The target was the NusA N-terminal domain-containing protein from Bacillota.

Target sequence: MTKEFRVILDALHVLEHDKGISRDVIVEAIEAALVSAYKRNFNQAQNVRVELNLENGSIRVFARKDVVDQVFDSRLEISLDEAHKLNPVYKTGDVVELEVTPKDFGRIAAQTAKRPTVVAPNW

Starting minibinder sequence: SSSSSFARLFALALAKVLRKLKRRYGPSDEDIKKLLKELLKAFADFFGLDPEEVEEFQDEIDDVLD

The predicted pose of the binder on its target:
């Protein structure tokens, strides 16, 4: 768990104590804000859910797709054959979640991926 | 230096959602502004923004909260 998210947990505890607003309500609010920012910055057409884990500091993005026989929009649909690679119990009409967290979601991953090495300049 | 567009979009969306919580549950303006400040600080560090970048859009954020 990062120090940054520990401070958030402390602030949430104060609000829960003072106003009776459960931590889950505030976490859902933060996740909704992250969904809004993700859609505007990355892919507005996908049906996404954001998972914020304040305990380990992770932010993960999942696309929800319908299992179909014939895919017409790969942003919203996944074929039955592809769904079976994930889990053979899936059927047409089910909904699957696929992690689509962008590689540059967060500064550290994007900065590391762009460093050529030896004595080349960093960022 | 320019701000990350994601960080700005997140900050504005977060302010709008926290304003709804303020109106629904009635925490004081002080409590909501304090929470928002701590959230933006934590997420600015996560996204690699410095304090100057956060200050650049603080007035926009304050307008949304009101």

All structures and outcomes described here were computed, and no binding measurement supports them.

## Trial 1: positions 6 and 42

The binder was edited from F to L at position 6 and from A to V at position 42, and ranked below the starting design, which remained the template (the best design so far). In the first helix, F6 had rested against target L34, A37, Y38, N41 and F105; in the second, A42 had met target E4 and I8. The variant could not be placed reliably, so contacts offered no explanation.

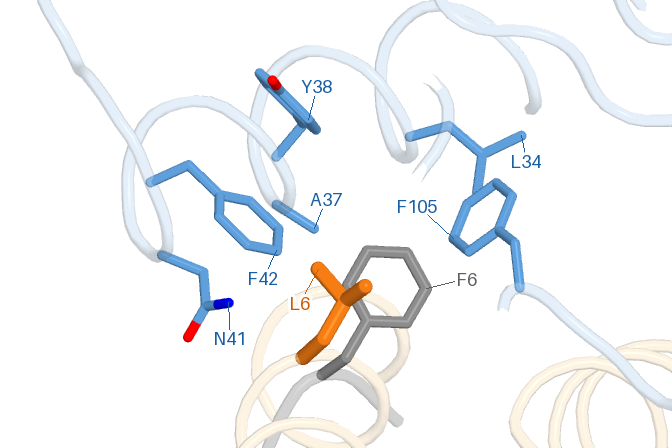
F to L at position 6 near target L34, Y38 and F105, with the old side chain gray, the new one orange and target residues blue. In every panel, a dashed line is a polar contact in that particular model; the text follows the consensus of the predictions, so the two can differ.

## Trial 2: positions 6, 13 and 43

The edits F to Y at position 6, A to L at position 13 and F to Y at position 43 were predicted to be severely damaging. Binder A13 had faced target A33, and F43 had lain among target F5, I8, I30, L52 and I59. Added bulk or buried hydroxyls may have been responsible, but no dependable pose emerged to test this.

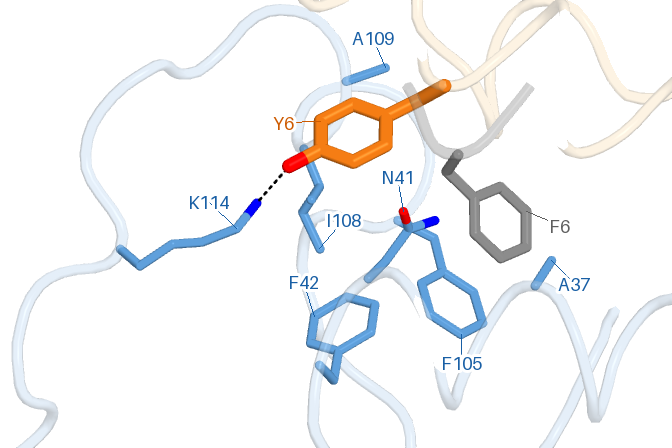
F to Y at position 6, beside target N41, F42 and F105.

## Trial 3: position 10

With F to Y at position 10, the design was inferior by the score. Binder F10 had covered target I30, A33 and L34. The variant's placement was uncertain, although this nonpolar patch would plausibly offer a hydroxyl little compensation for leaving water.

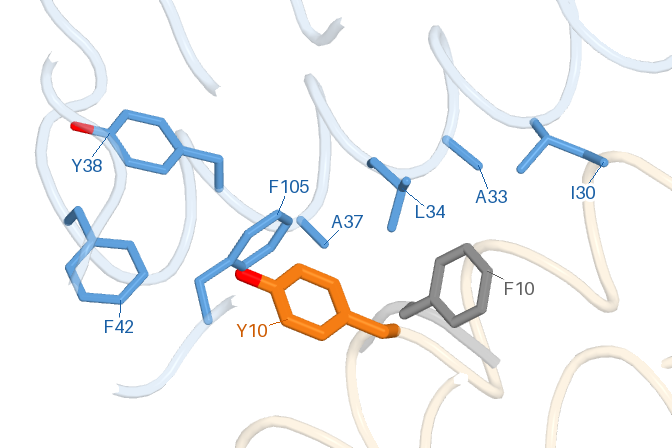
F to Y at position 10, near target I30, A33 and L34.

## Trial 4: position 47

The modelled interface deteriorated after F to Q at position 47. Binder F47, in the second helix, had lain against target G106, whereas glutamine only grazed residues 105 to 107 and A110. Binder S5 also lost its hydrogen bond to target N41. A flexible amide was probably a poor substitute for a broad hydrophobic ring.

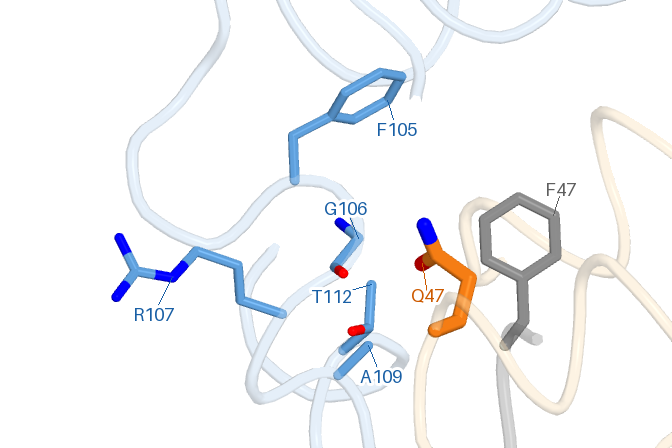
F to Q at position 47, near target F105, G106 and R107.

## Trial 5: positions 2 and 9

Together, S to V at position 2 and L to D at position 9 were predicted to be advantageous, and both entered the template. Binder D9 kept the leucine's contacts with target A37 and R40, adding a salt bridge to R40 and a hydrogen bond to N41. Binder F6 gained a backbone hydrogen bond to target N41, while V2, in a loop where serine had made no steady contact, brushed target D104 and G106. Charge pairing was a likely contributor, though neither edit was tested alone.

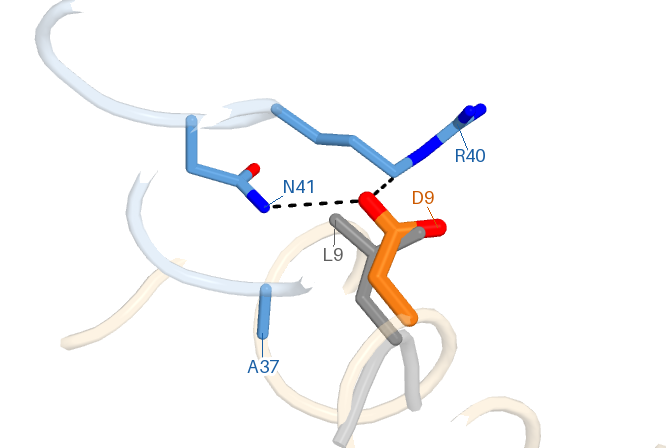
L to D at position 9, facing target A37, R40 and N41.

## Trial 6: position 46

The modelled interface improved with F to Y at position 46, and the edit was carried forward. Binder Y46 still met target I59 and G106 and also reached F5, although a backbone hydrogen bond with target R107 disappeared. Binder V2 settled against target D104. The gain may have come from more extensive packing at a site able to accommodate a hydroxyl.

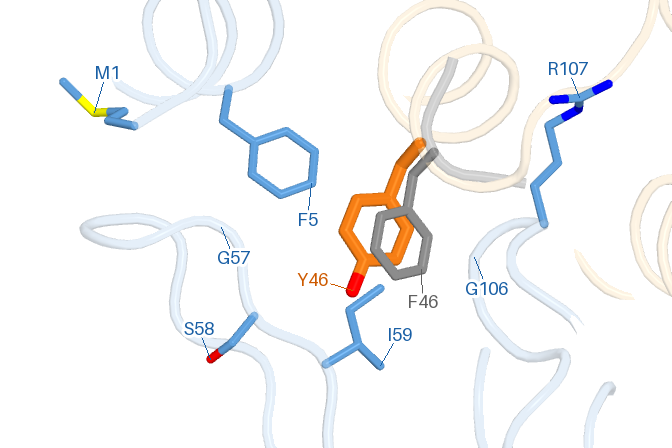
F to Y at position 46, among target F5, I59 and G106.

## Trial 7: positions 9 and 45

The pair D to G at position 9 and D to N at position 45 proved inferior by the score. Binder G9 lost the salt bridge to target R40 and the hydrogen bond to N41, and glycine also tends to destabilize helices. Binder N45 gained a hydrogen bond to target E4, apparently too little to compensate.

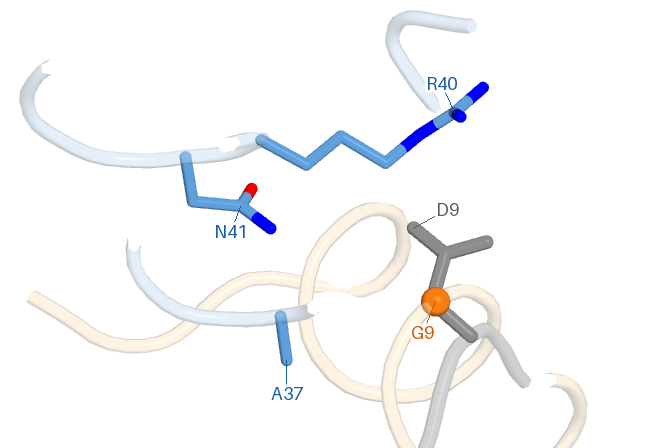
D to G at position 9, opposite target A37, R40 and N41.

## Trial 8: position 5

S to R at position 5 was predicted to be tolerated, leaving the template unchanged. Binder S5 had hydrogen-bonded to target N41, which arginine merely skimmed. Elsewhere, binder D45 and Y46 gained backbone hydrogen bonds with target R107 while some packing was lost, so the changes may have balanced.

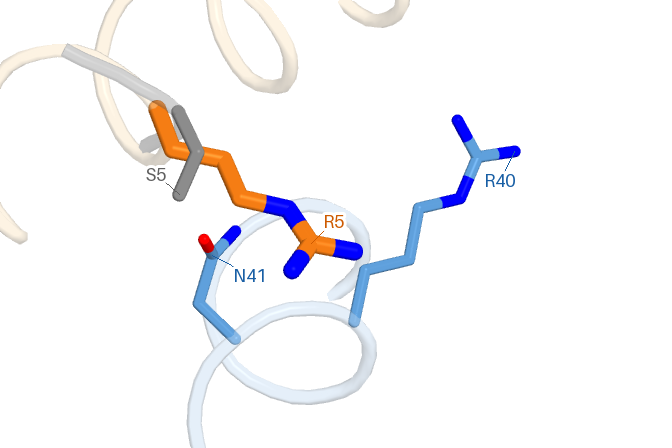
S to R at position 5, near target R40 and N41.

## Trial 9: positions 17 and 27

The edits V to R at position 17 and P to Q at position 27 left the score essentially level and were not kept. Binder R17 extended the valine's contact with target A29 to A32, and Q27, in the loop between the helices, touched target K19 as well as I21. Binder Y25 lost target V25, and the added contacts brought no net benefit.

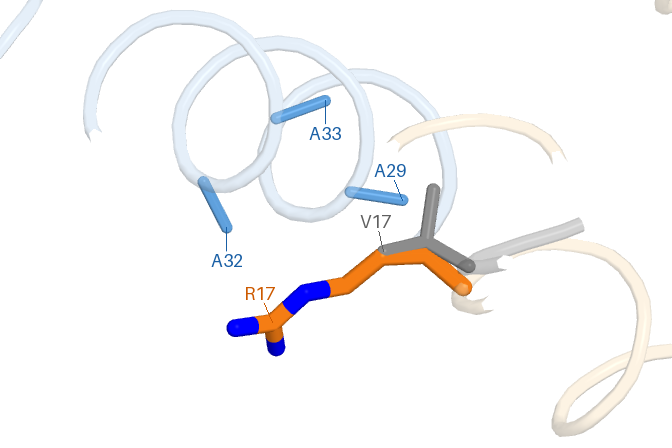
V to R at position 17, over target A29, A32 and A33.

## Trial 10: positions 14 and 45

Combining L to A at position 14 with D to E at position 45 was predicted to be damaging. Binder L14 had covered target I30 and A33, but alanine scarcely reached A33, and binder F43 also lost I30. Binder E45 put its negative charge near target E4. Lost hydrophobic packing, repulsion or both could have accounted for the decline.

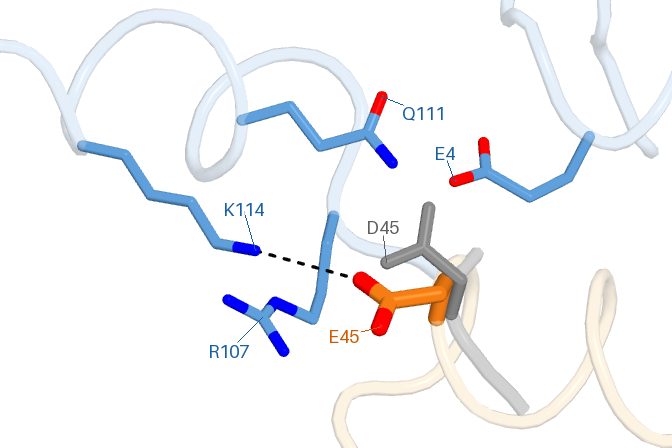
D to E at position 45, near target E4 and R107.

## Trial 11: position 21

L to I at position 21 was neutral by the score, and the template kept leucine. Binder L21, late in the first helix, had only lightly touched target V25, I26 and A29. Isoleucine sat more firmly against V25 and I26, but either aliphatic shape seemed adequate there.

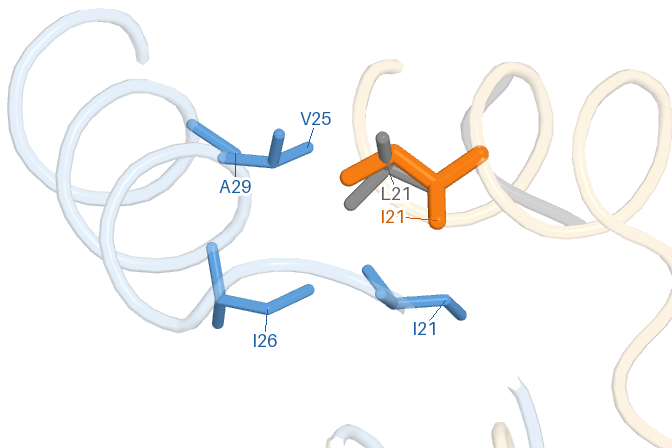
L to I at position 21, beside target V25, I26 and A29.

## Trial 12: positions 5 and 22

S to R at position 5, now with K to M at position 22, was predicted to be tolerated but was not adopted. Binder R5 again gave up the hydrogen bond to target N41, suggesting that this bond was dispensable. Neither residue at position 22 made steady contact with the target.

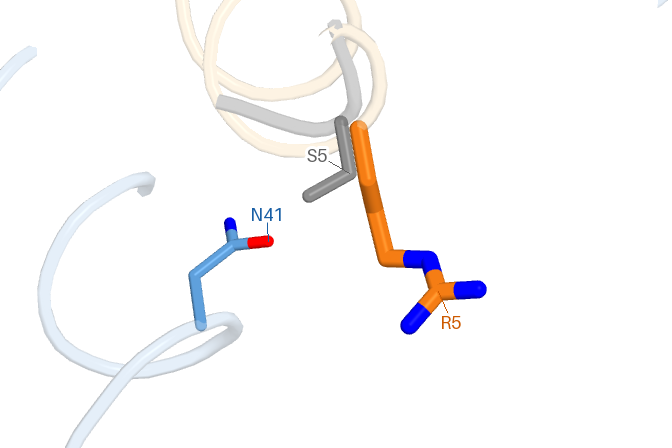
S to R at position 5 near target N41, with the old binder superimposed on the new pose.

## Trial 13: position 6

After F to I at position 6, the modelled interface deteriorated. Binder I6 retained contact with target N41, F42 and F105, but lost A37, Y38 and the backbone hydrogen bond to N41. This lone edit suggested that a shorter, branched side chain could not fill the aromatic-lined site as phenylalanine had.

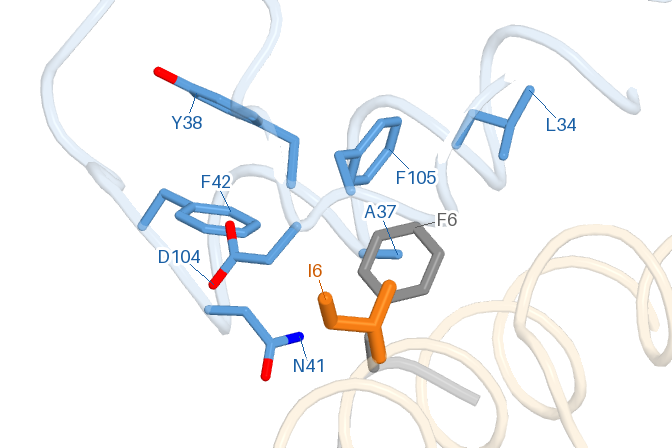
F to I at position 6, among target A37, Y38, F42 and F105.

## Trial 14: position 35

L to D at position 35 gave a design superior by the score, which became the template. Binder L35, in the second helix, had touched target I26; aspartate instead met V14 and formed a salt bridge with K19. Other contacts shifted, with binder V2 moving from target D104 to I108 and binder L14 gaining target A29. Pairing with the lysine probably outweighed the lost hydrophobic contact.

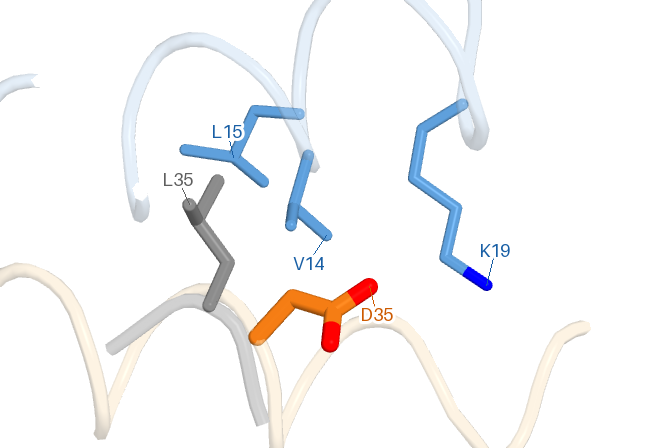
L to D at position 35 near target V14, L15 and K19, with the old binder superimposed on the new pose.

## Trial 15: positions 10 and 43

The modelled interface deteriorated with F to Y at position 10 and F to W at position 43. Binder W43 added target L52 and I59 to its contacts with I8 and I30, but Y10 lost I30, and binder V2 and Y46 lost target I108. Since tyrosine at position 10 had already been unfavorable alone, the effect of tryptophan remained unresolved.

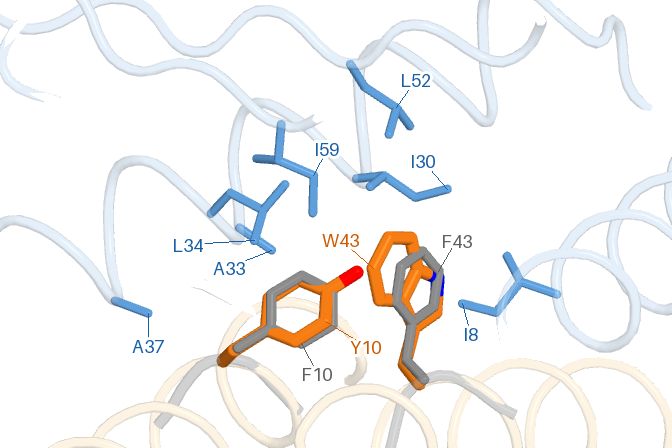
F to W at position 43 and F to Y at position 10, around target I8, I30, L34 and I59.

## Trial 16: positions 2, 14 and 43

The edits V to K at position 2, L to V at position 14 and F to I at position 43 were far inferior by the score. Binder K2 lost target I108, and V14 kept target A33 but not A29 or I30. Binder I43 still met target I8 and I30, while F6 lost target L34 and Y38. Thinner hydrophobic coverage was a plausible cause, though no single edit could be blamed.

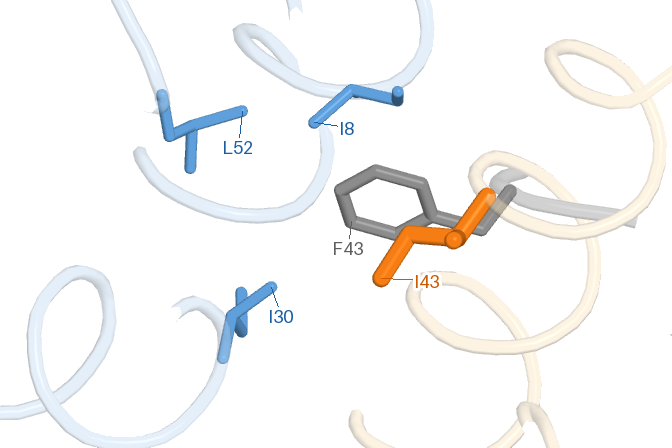
F to I at position 43, near target I8, I30 and L52.

## Trial 17: positions 10, 13 and 39

F to L at position 10, A to Y at position 13 and L to M at position 39 were jointly predicted to be very damaging. Binder L10 exchanged target I30 for A37, and M39 exchanged target L12 and L15 for I30, keeping A11. Binder Y13 spread from target A33 to S36, A37 and R40. Its bulk may have disturbed the close fit between helices, but the edits could not be separated.

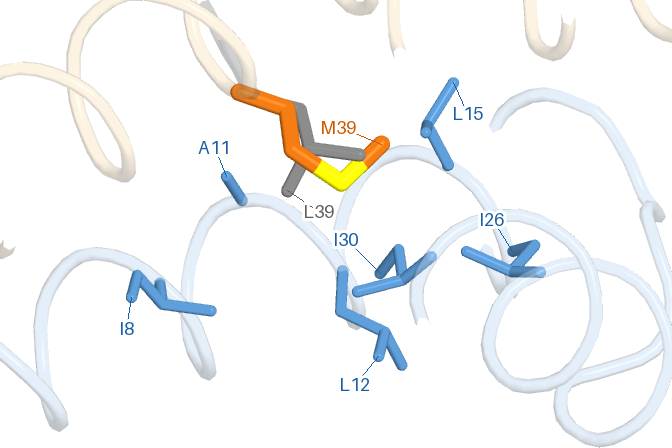
L to M at position 39, among target A11, L12, L15 and I30.

## Trial 18: positions 9, 31 and 32

With D to E at position 9, D to Y at position 31 and I to Y at position 32, the modelled interface deteriorated sharply. Binder E9 kept the salt bridge to target R40 but lost the hydrogen bond to N41. Binder Y32 added target L15 and I21 to its K19 contact, while the salt bridges from binder positions 29 and 31 to K19 vanished. Bulky rings may have crowded the lysine's polar partners, although the longer acid could also have contributed.

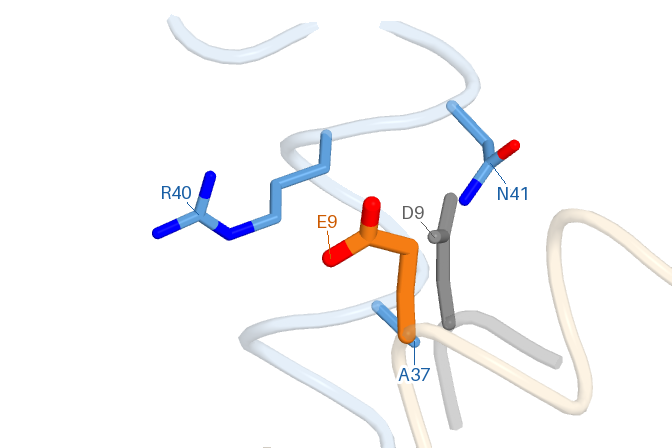
D to E at position 9, facing target A37, R40 and N41.

## Trial 19: positions 17, 31 and 32

The edits V to R at position 17, D to S at position 31 and I to T at position 32 were predicted to be advantageous, and all were retained. Binder R17 lay across target A29, A32 and A33, where valine had reached only A29. Binder S31 replaced a salt bridge to target K19 with a hydrogen bond, T32 stayed against K19, and D29 lost its bridge. Small polar neighbors may have sufficed while binder D35 paired with the lysine. No edit was isolated, and R17 had earlier appeared in a neutral variant.

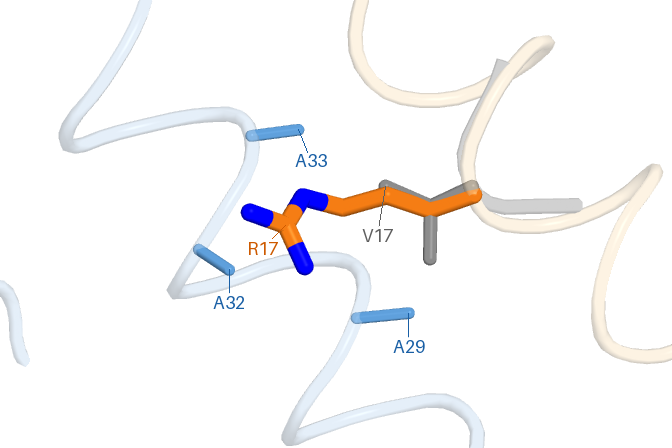
V to R at position 17, across target A29, A32 and A33.

## The resulting design and the target's preferences

The design from trial 19 was the best overall, ranking far above the start with a confidently predicted interface.

Final sequence: SVSSSFARDFALALAKRLRKLKRRYGPSDESTKKDLKELLKAFADYFGLDPEEVEEFQDEIDDVLD

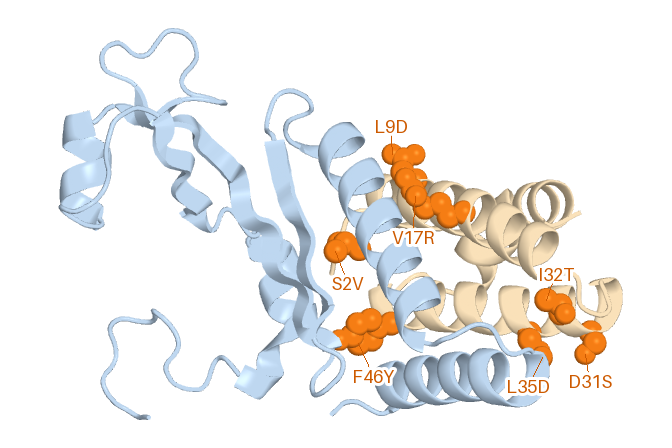
The final complex, with the target pale blue, the binder pale orange and side chains that differ from the start as orange spheres.

The predictions favored a hydrophobic center built from both binder helices. Phenylalanine was preferred at position 6, against target Y38, F42 and F105, and at position 10, over I30, A33 and L34. Position 46 favored tyrosine, whose final contacts included target F5 and I108 and a hydrogen bond to the G57 backbone. Position 47, finally against target I59 and I108, favored phenylalanine over glutamine. Binder A13, L14, L39 and F43 completed this surface, and V2 met target F105 and I108, though these were varied only in combinations.

Around that center, the predictions favored short acids facing basic target residues: binder D35 at K19 and, less directly established, D9 at R40 and N41. Small polar residues at positions 31 and 32 and arginine at 17 were favored as a group, while positions 5, 21 and 22 accepted the substitutions tried.

The predictions argued against shrinking the central hydrophobic side chains or adding a hydroxyl at position 10 and, more tentatively, against bulk at position 13 or aromatic rings beside target K19.